Substitutions in a nanobody against a DUF6894 domain-containing protein

The target, from Hyphomicrobiales: MPRYYFNIDDGRRLLRDEDGTEFATEEAMRADASRLLPEIARDEIRGEGTRELSLAVRDEAGRDVFAARLAFTAEGPAPSDPSG

The starting nanobody, numbered sequentially like the target: QVQLVESGGGLVQAGGSLRLSCAASGSFGIIIKMGWYRQAPGKQRELVAAILNGGDINYADSVKGRFTISRDNAKNTVYLQMNSLKPGDTAVYYCNLKIYRSGDFFNYWGQGTQVTVSS

Structure prediction before any mutation:
């Protein structure tokens, strides 16, 4: 069963997937990667400014076979001056 | 800290059935994969069945149609129902949990449970 390696860049560091995960097809791998990245973002994003998460998938030959990116931006007015 | 507790292995005649269970405890973050691998003497450890993030299920071709994996999310327990067992299914079966937590991947393995299928 083919194995794929999910590497995640959270803007601060690159996380390498040393073990990989087996998938019967590329379609199954892409579906799983596409669910995983938002779930990581849910745990990692804490309402701060701009955050970008990217996921790059390599096969056992080291070829890039899929990538996904998720960007989050939180905006709001500056805090009001209590004297005014 | 994660602990995996396996049970259900044993000796069975060919054509018989066994049910393995693996209870996971501790702090998991995001569960990427939970399932079963096996290793027969002199062979490499191989995937048997796994439940992926989002609920998709993989089976090795050699067990498809005979083995069924399921998960009880409330108990963080995965089960492997093994039917129509063959002598070639004889192996140590290992529970596996792969997680993402705090910016890292972690891969946990149980101690293994012996399954022996006699002819």
């Amino acid at each position: 069963m083919p194995r794929y390696y999910f590497n995640i860049d959270d803007g601060r560091r690159l996380l390498r997937d040393e073990d990989g995960t087996e998938f019967a097809t590329e379609e199954a791998m892409r579906a799983d990667a596409s669910r995983l990245l938002p779930e990581i973002a849910r745990d990692e994003i804490r309402g701060e400014g701009t955050r970008e998460l990217s996921l790059a998938v390599r096969d056992e030959a080291g070829r890039d076979v899929f990538a996904a990116r998720l960007a989050f931006t939180a905006e709001g007015p500056a805090p009001s001056d209590p004297s005014g | 800290q994660v602990q995996l507790v396996e049970s259900g292995g044993g000796l069975v005649q060919a054509g018989g059935s066994l049910r393995l269970s693996c209870a996971a405890s501790g702090s998991f973050g995001i569960i990427i994969k939970m399932g079963w691998y096996r290793q027969a003497p002199g062979k490499q450890r191989e995937l048997v069945a796994a439940i992926l993030n989002g609920g998709d299920i993989n089976y090795a071709d050699s067990v498809k149609g005979r083995f069924t994996i399921s998960r009880d999310n409330a108990k963080n327990t995965v089960y492997l129902q093994m039917n129509s067992l063959k002598p070639g299914d004889t192996a140590v079966y290992y529970c596996n949990l792969k997680i993402y937590r705090s910016g890292d991947f972690f891969n946990y393995w149980g101690q293994g449970t012996q399954v022996t299928v006699s002819s």

All structures and changes in binding described here come from computation, not measurement.

1. Following G103E + F105V in CDR3, how does the binder compare with the reference, the best design so far? It is predicted to bind far worse and cannot be placed reliably. In the reference, G103's backbone hydrogen-bonds to target R13, and F105 lies against target I8, L15 and D17. Valine may underfill that site, and glutamate adds charge near an acidic surface.

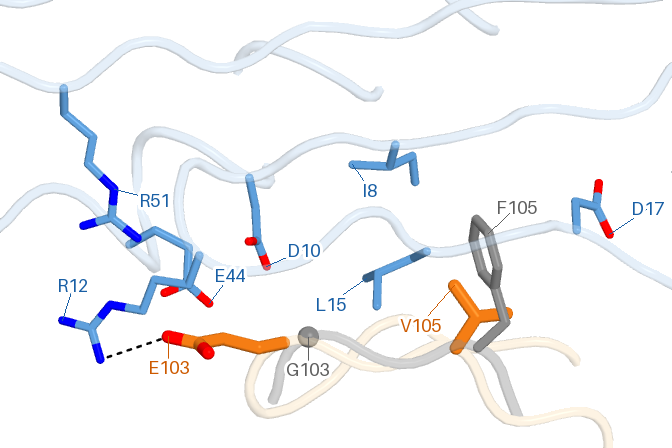
G103E + F105V near target I8, D10, L15 and D17, with old side chains gray, new ones orange and target residues blue. Dashes in these pictures mark polar contacts in a single prediction; the text goes by what most predictions agree on, which may be fewer bonds.

2. What is the verdict on L52M + Y59F in CDR2: tighter, looser or the same? About the same, as modelled. Methionine replaces leucine's hydrophobic contact with target F23, and either ring at 59 only grazes target M1. Binder N107 stops resting against target D19, at no evident cost.

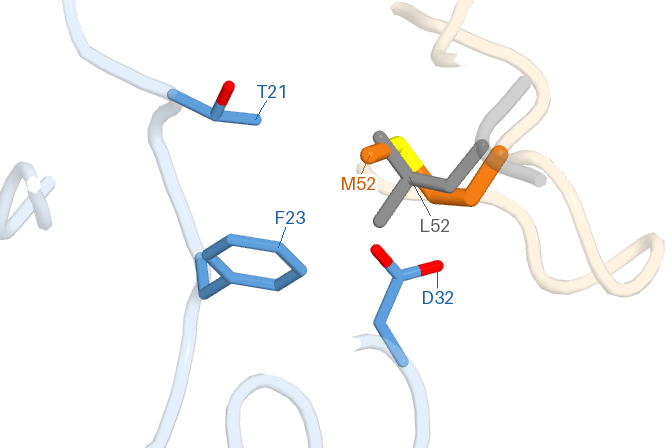
L52M beside target T21, F23 and D32.

3. Does I32V + D104Y damage the interface? Yes, predicted binding suffers. In CDR1, the smaller valine still touches target L36. In CDR3, tyrosine lies against target R13 but cannot form aspartate's salt bridge. Either the reduced bulk or the lost charge pairing could be responsible.

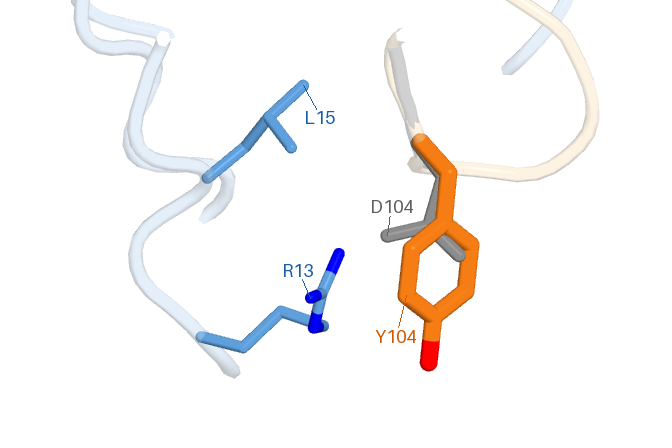
D104Y beside target R13 and L15.

4. Does Y100F + F105N weaken or strengthen the binder's grip? It is predicted to weaken it. F100 stays against target I8, L15 and I40, but without a hydroxyl it loses the hydrogen bond to target E44. The small, polar N105 makes no lasting contact, abandoning target I8, L15 and D17. Both losses may matter.

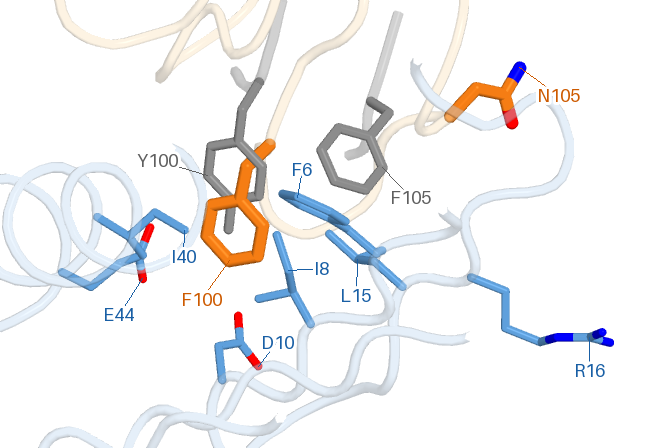
Y100F + F105N among target I8, L15, I40 and E44.

5. How does the binder fare after G54A + I57T in CDR2? It is predicted to bind better and becomes the reference. Glycine only brushed target R35, whereas alanine settles against helix residues A31 and D32. The backbones of binder A54 and N53 now hydrogen-bond to D32, and binder I30 reaches target L36, though N107 eases off target D19. Neither residue at 57 holds a contact, so alanine is the likelier cause, but it is not tested alone.

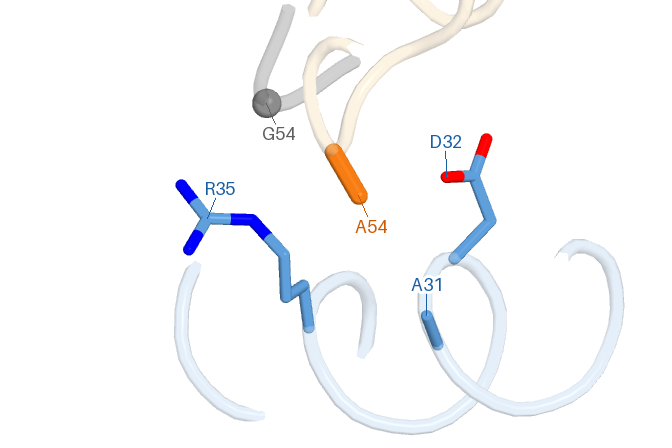
G54A beside target A31, D32 and R35.

6. Is binding tighter, looser or the same with G103F? Tighter, by prediction, and this variant is the new reference. Glycine offered a backbone hydrogen bond to target R13, while the ring spreads over target I8, D10, R13, L14 and L15. Binder F105 also reaches target R16. Covering this partly hydrophobic patch apparently outweighs losing that hydrogen bond, binder D104's salt bridge to R13 and binder I30's contact with target L36.

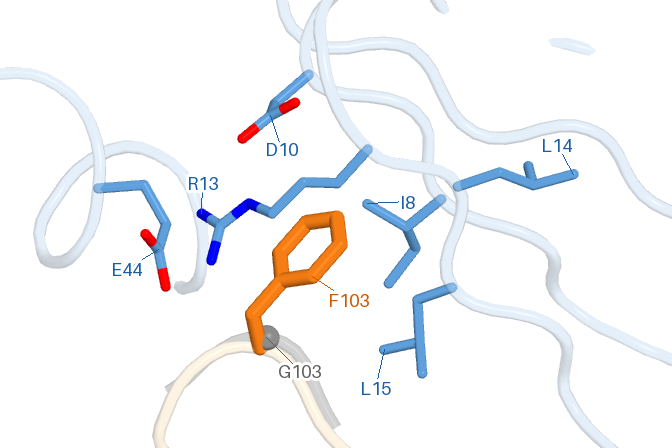
G103F among target I8, D10, R13, L14 and L15.

7. Does N53D in CDR2 harm the interface? Yes, binding is expected to suffer. Asparagine hydrogen-bonded to target E39 and, through its backbone, to target D32. Aspartate has nearly the same shape but loses both bonds and sets a negative charge beside E39, so repulsion is the likely cause. Binder A54 also slips off D32, and F105 off target R16.

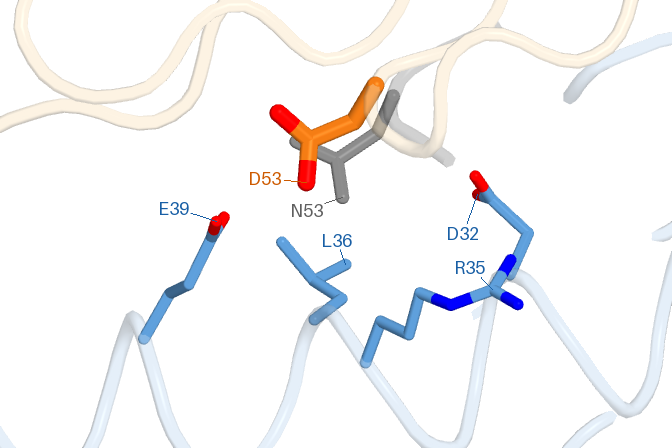
N53D beside target D32, R35, L36 and E39.

8. Does I32L + N53L + F105Y weaken or strengthen the grip? It strengthens the modelled grip, and all three substitutions enter the reference. L53 gives up the hydrogen bond to target E39, keeps the backbone bond to D32 and nestles against D32, R35 and L36. Y105 trades contact with target I8 for a hydrogen bond to the backbone of target F6. Binder L32, like the isoleucine before it, is now marginal. Binder D56 also meets target A28, and N58 bonds to the backbone of target A24. Positions 53 and 105 plausibly explain the gain, but their shares are unknown.

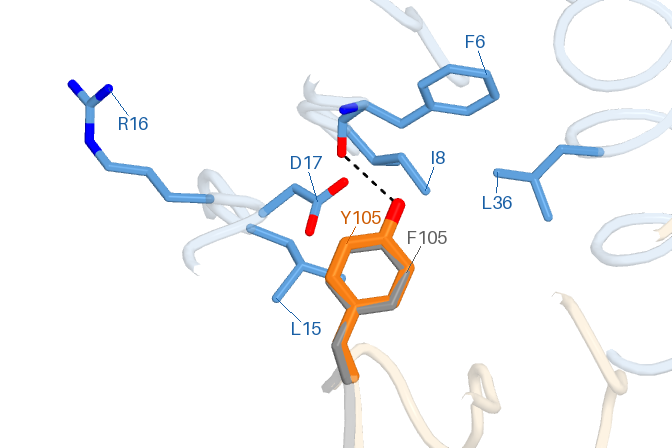
F105Y among target F6, L15, R16 and D17.

9. Following L53V + K98G, how does the binder compare with the reference? Its predicted binding is far worse, with no dependable placement. K98 in CDR3 formed a salt bridge with target D17 and hydrogen bonds to T21 and the backbone of G20. Glycine has no side chain to supply these, and valine may be too short to replace leucine against the target helix.

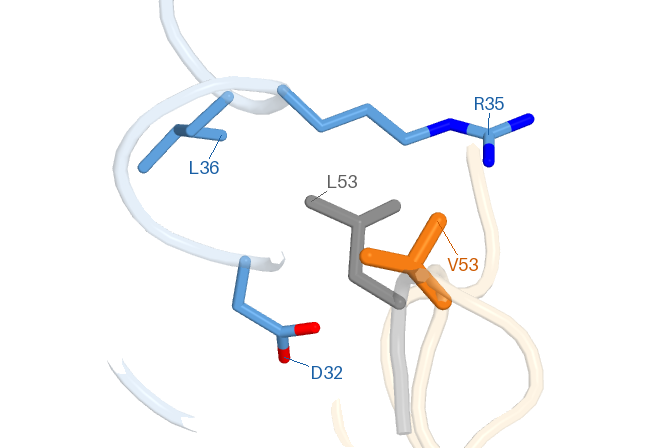
L53V near target D32, R35 and L36, with the variant laid onto the reference pose.

10. What is the verdict on L53V + A54F + K98R? Much looser, as modelled. Arginine retains lysine's bonds, which points suspicion at CDR2. There V53 only skims target D32, F54 leaves target A31 and D32 for R35, and both backbone bonds to D32 vanish. The ring may be too large for alanine's place.

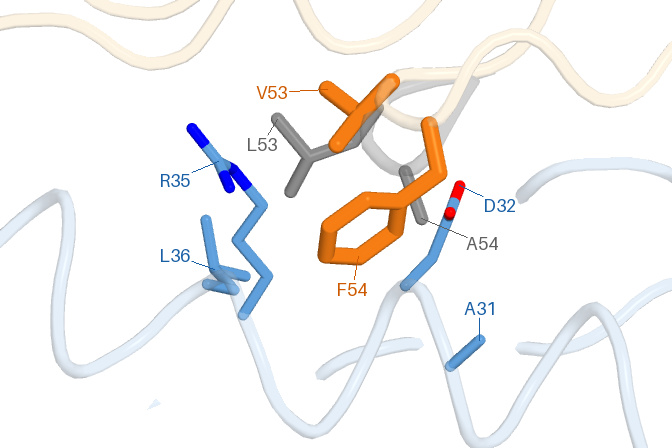
A54F + L53V beside target A31, D32, R35 and L36.

11. Does I30E + N58Y + Y100D damage the interface? Yes, severely in the prediction, which yields no trustworthy arrangement. I30 lay against target E39 and I40, and Y100 covered I40 while bonding to E44, so both new acids would probably face like charges. Tyrosine at 58 may also disrupt asparagine's hydrogen bonds to the target backbone at E22 and A24.

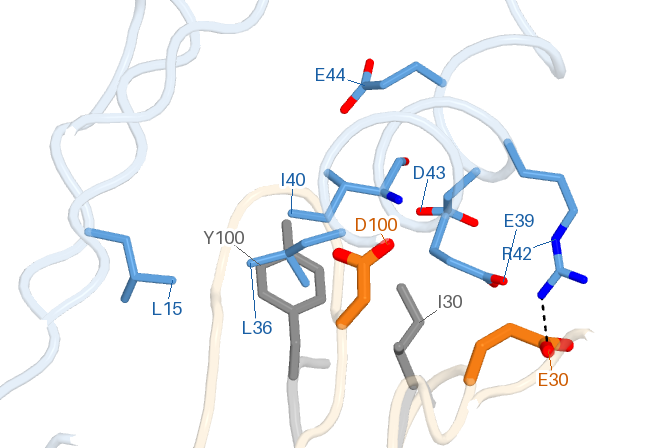
Y100D + I30E near target E39, I40, D43 and E44.

12. Does Y59F + F103W weaken or strengthen the grip? Neither: the predicted grip is essentially unchanged, and the reference stays. Position 59 again only grazes target M1. Tryptophan covers much of phenylalanine's patch, adding target D9 and L53 but losing L14, while binder Y100 loses target I8. These exchanges may cancel out.

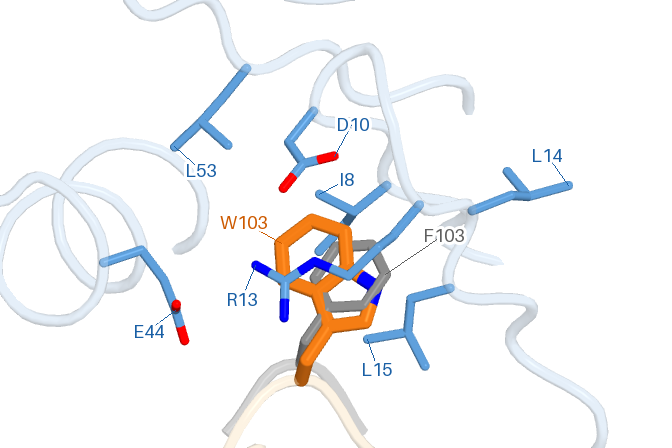
F103W among target I8, D10, R13, L15 and L53.

13. How does the binder fare after L52D + N58V? It is predicted to bind far worse, and its position is uncertain. Aspartate is a poor replacement for leucine against the ring of target F23. Valine lacks the amide with which N58 can hydrogen-bond to the target backbone at E22 and A24. Either mismatch could unseat CDR2.

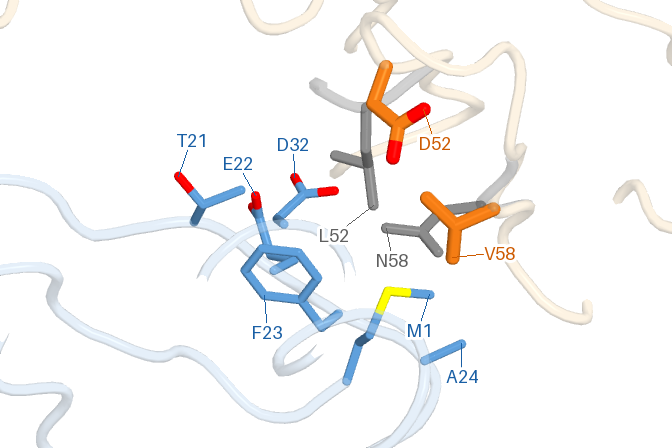
L52D + N58V near target E22, F23 and A24, with the variant laid onto the reference pose.

14. Is binding tighter, looser or the same with L53P + Y59I + Y100W? Far looser, by prediction, with no convincing fit. Proline lacks a backbone NH, which probably costs the bond to target D32. Tryptophan lacks tyrosine's hydroxyl for target E44 and may crowd the site between target I8, L15 and I40. Position 59 had little contact to lose.

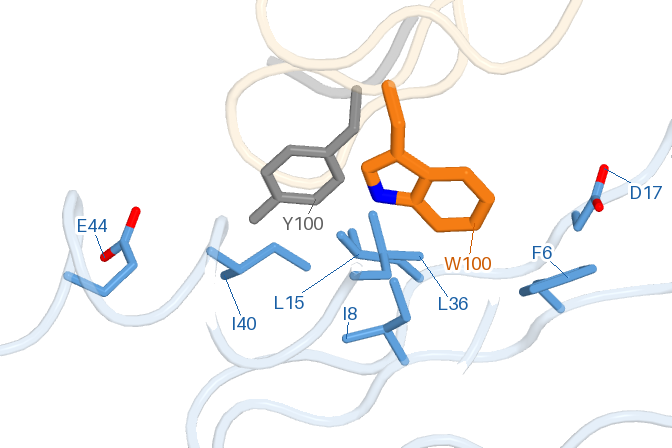
Y100W among target I8, L15, I40 and E44.

15. Does L53F + K98V + S102A harm the interface? Yes, predicted binding suffers greatly, and no reliable complex emerges. Valine, like glycine, cannot supply lysine's bonds to target D17, G20 and T21. Phenylalanine may fit the target helix less well than leucine, though this variant cannot establish that. S102 was only lightly touching target E44.

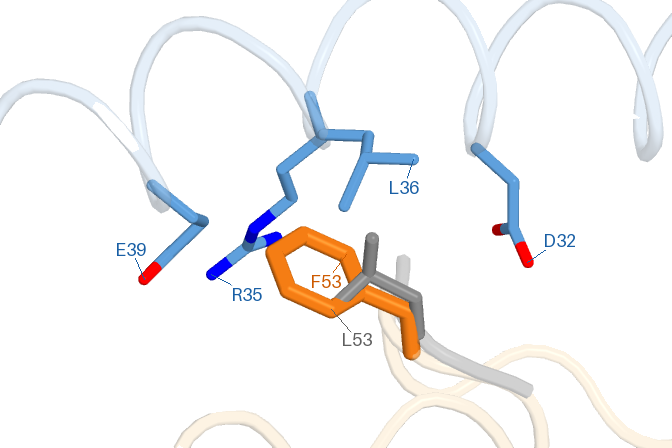
L53F near target D32, R35, L36 and E39, with the variant laid onto the reference pose.

16. Does L53Q + D56G + F103N weaken or strengthen the grip? It greatly weakens the modelled grip. Q53 only brushes target D32 and R35, G56 loses target A28, and N103 leaves the ring's patch for target R12 and E44. Binder D104 regains its salt bridge to target R13, but binder K33 and Y37 lose target E22. Removing hydrophobic side chains from both loops seems to let the whole binder shift.

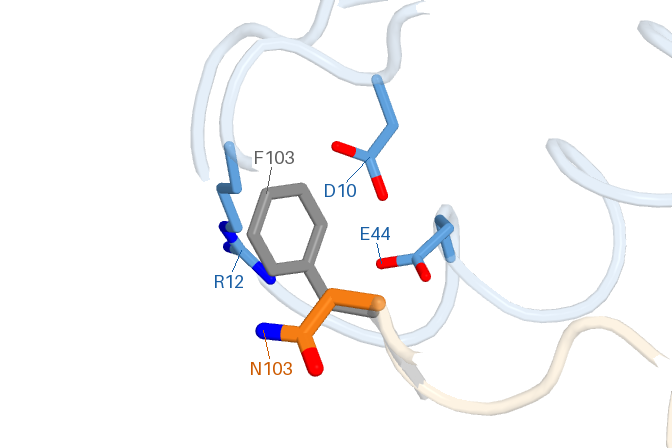
F103N near target D10, R12 and E44, with the reference binder laid onto the variant's pose.

17. Following L53G + N107E, how does the binder compare with the reference? It is predicted to bind far worse and finds no clear resting place. Glycine removes the side chain that lay against target D32, R35 and L36. N107 hydrogen-bonded to target D19, which glutamate would probably repel.

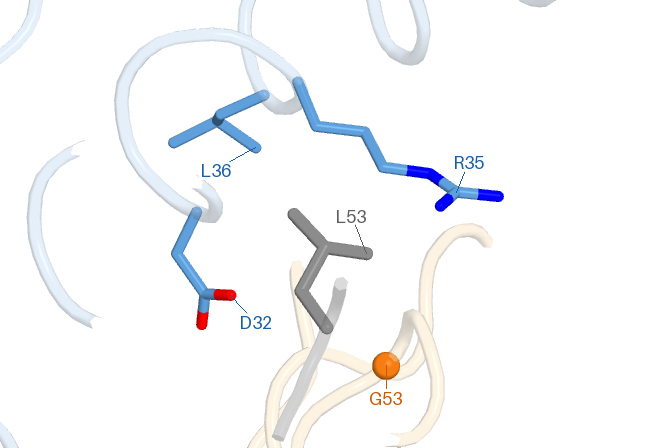
L53G near target D32, R35 and L36, with the variant laid onto the reference pose.

The best design is variant 8, which carries I32L + N53L + G54A + I57T + G103F + F105Y. Its interface is modelled with confidence, and it is predicted to bind far better than the starting nanobody.

Its sequence: QVQLVESGGGLVQAGGSLRLSCAASGSFGIILKMGWYRQAPGKQRELVAAILLAGDTNYADSVKGRFTISRDNAKNTVYLQMNSLKPGDTAVYYCNLKIYRSFDYFNYWGQGTQVTVSS

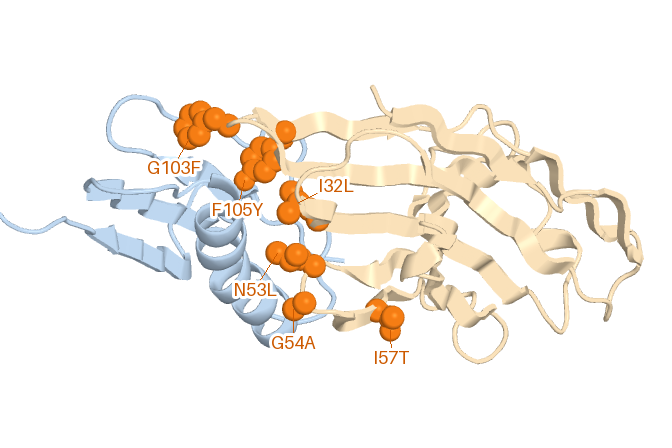
The final complex, with the target pale blue, the binder pale orange and side chains that differ from the start as orange spheres.

For this target, the predictions favor aromatic CDR3 residues around its I8 and L15: phenylalanine or tryptophan at 103, and tyrosines at 100 and 105 that also bond to target E44 and F6. They favor a long positive side chain at 98 for target D17. In CDR2, they favor leucine or methionine at 52 against target F23, leucine at 53 and alanine at 54 against the helix around target D32, and asparagine at 58 for the target backbone. The best design also keeps I30 against target I40, K33 and Y37 on target E22, and N107 on target D19.

The predictions disfavor negative charge near the target's acids, most clearly at binder position 53. Variants that shrink 98, 103 or 105, enlarge 54 or replace L53 also fare poorly, although each carries other substitutions that may share the blame.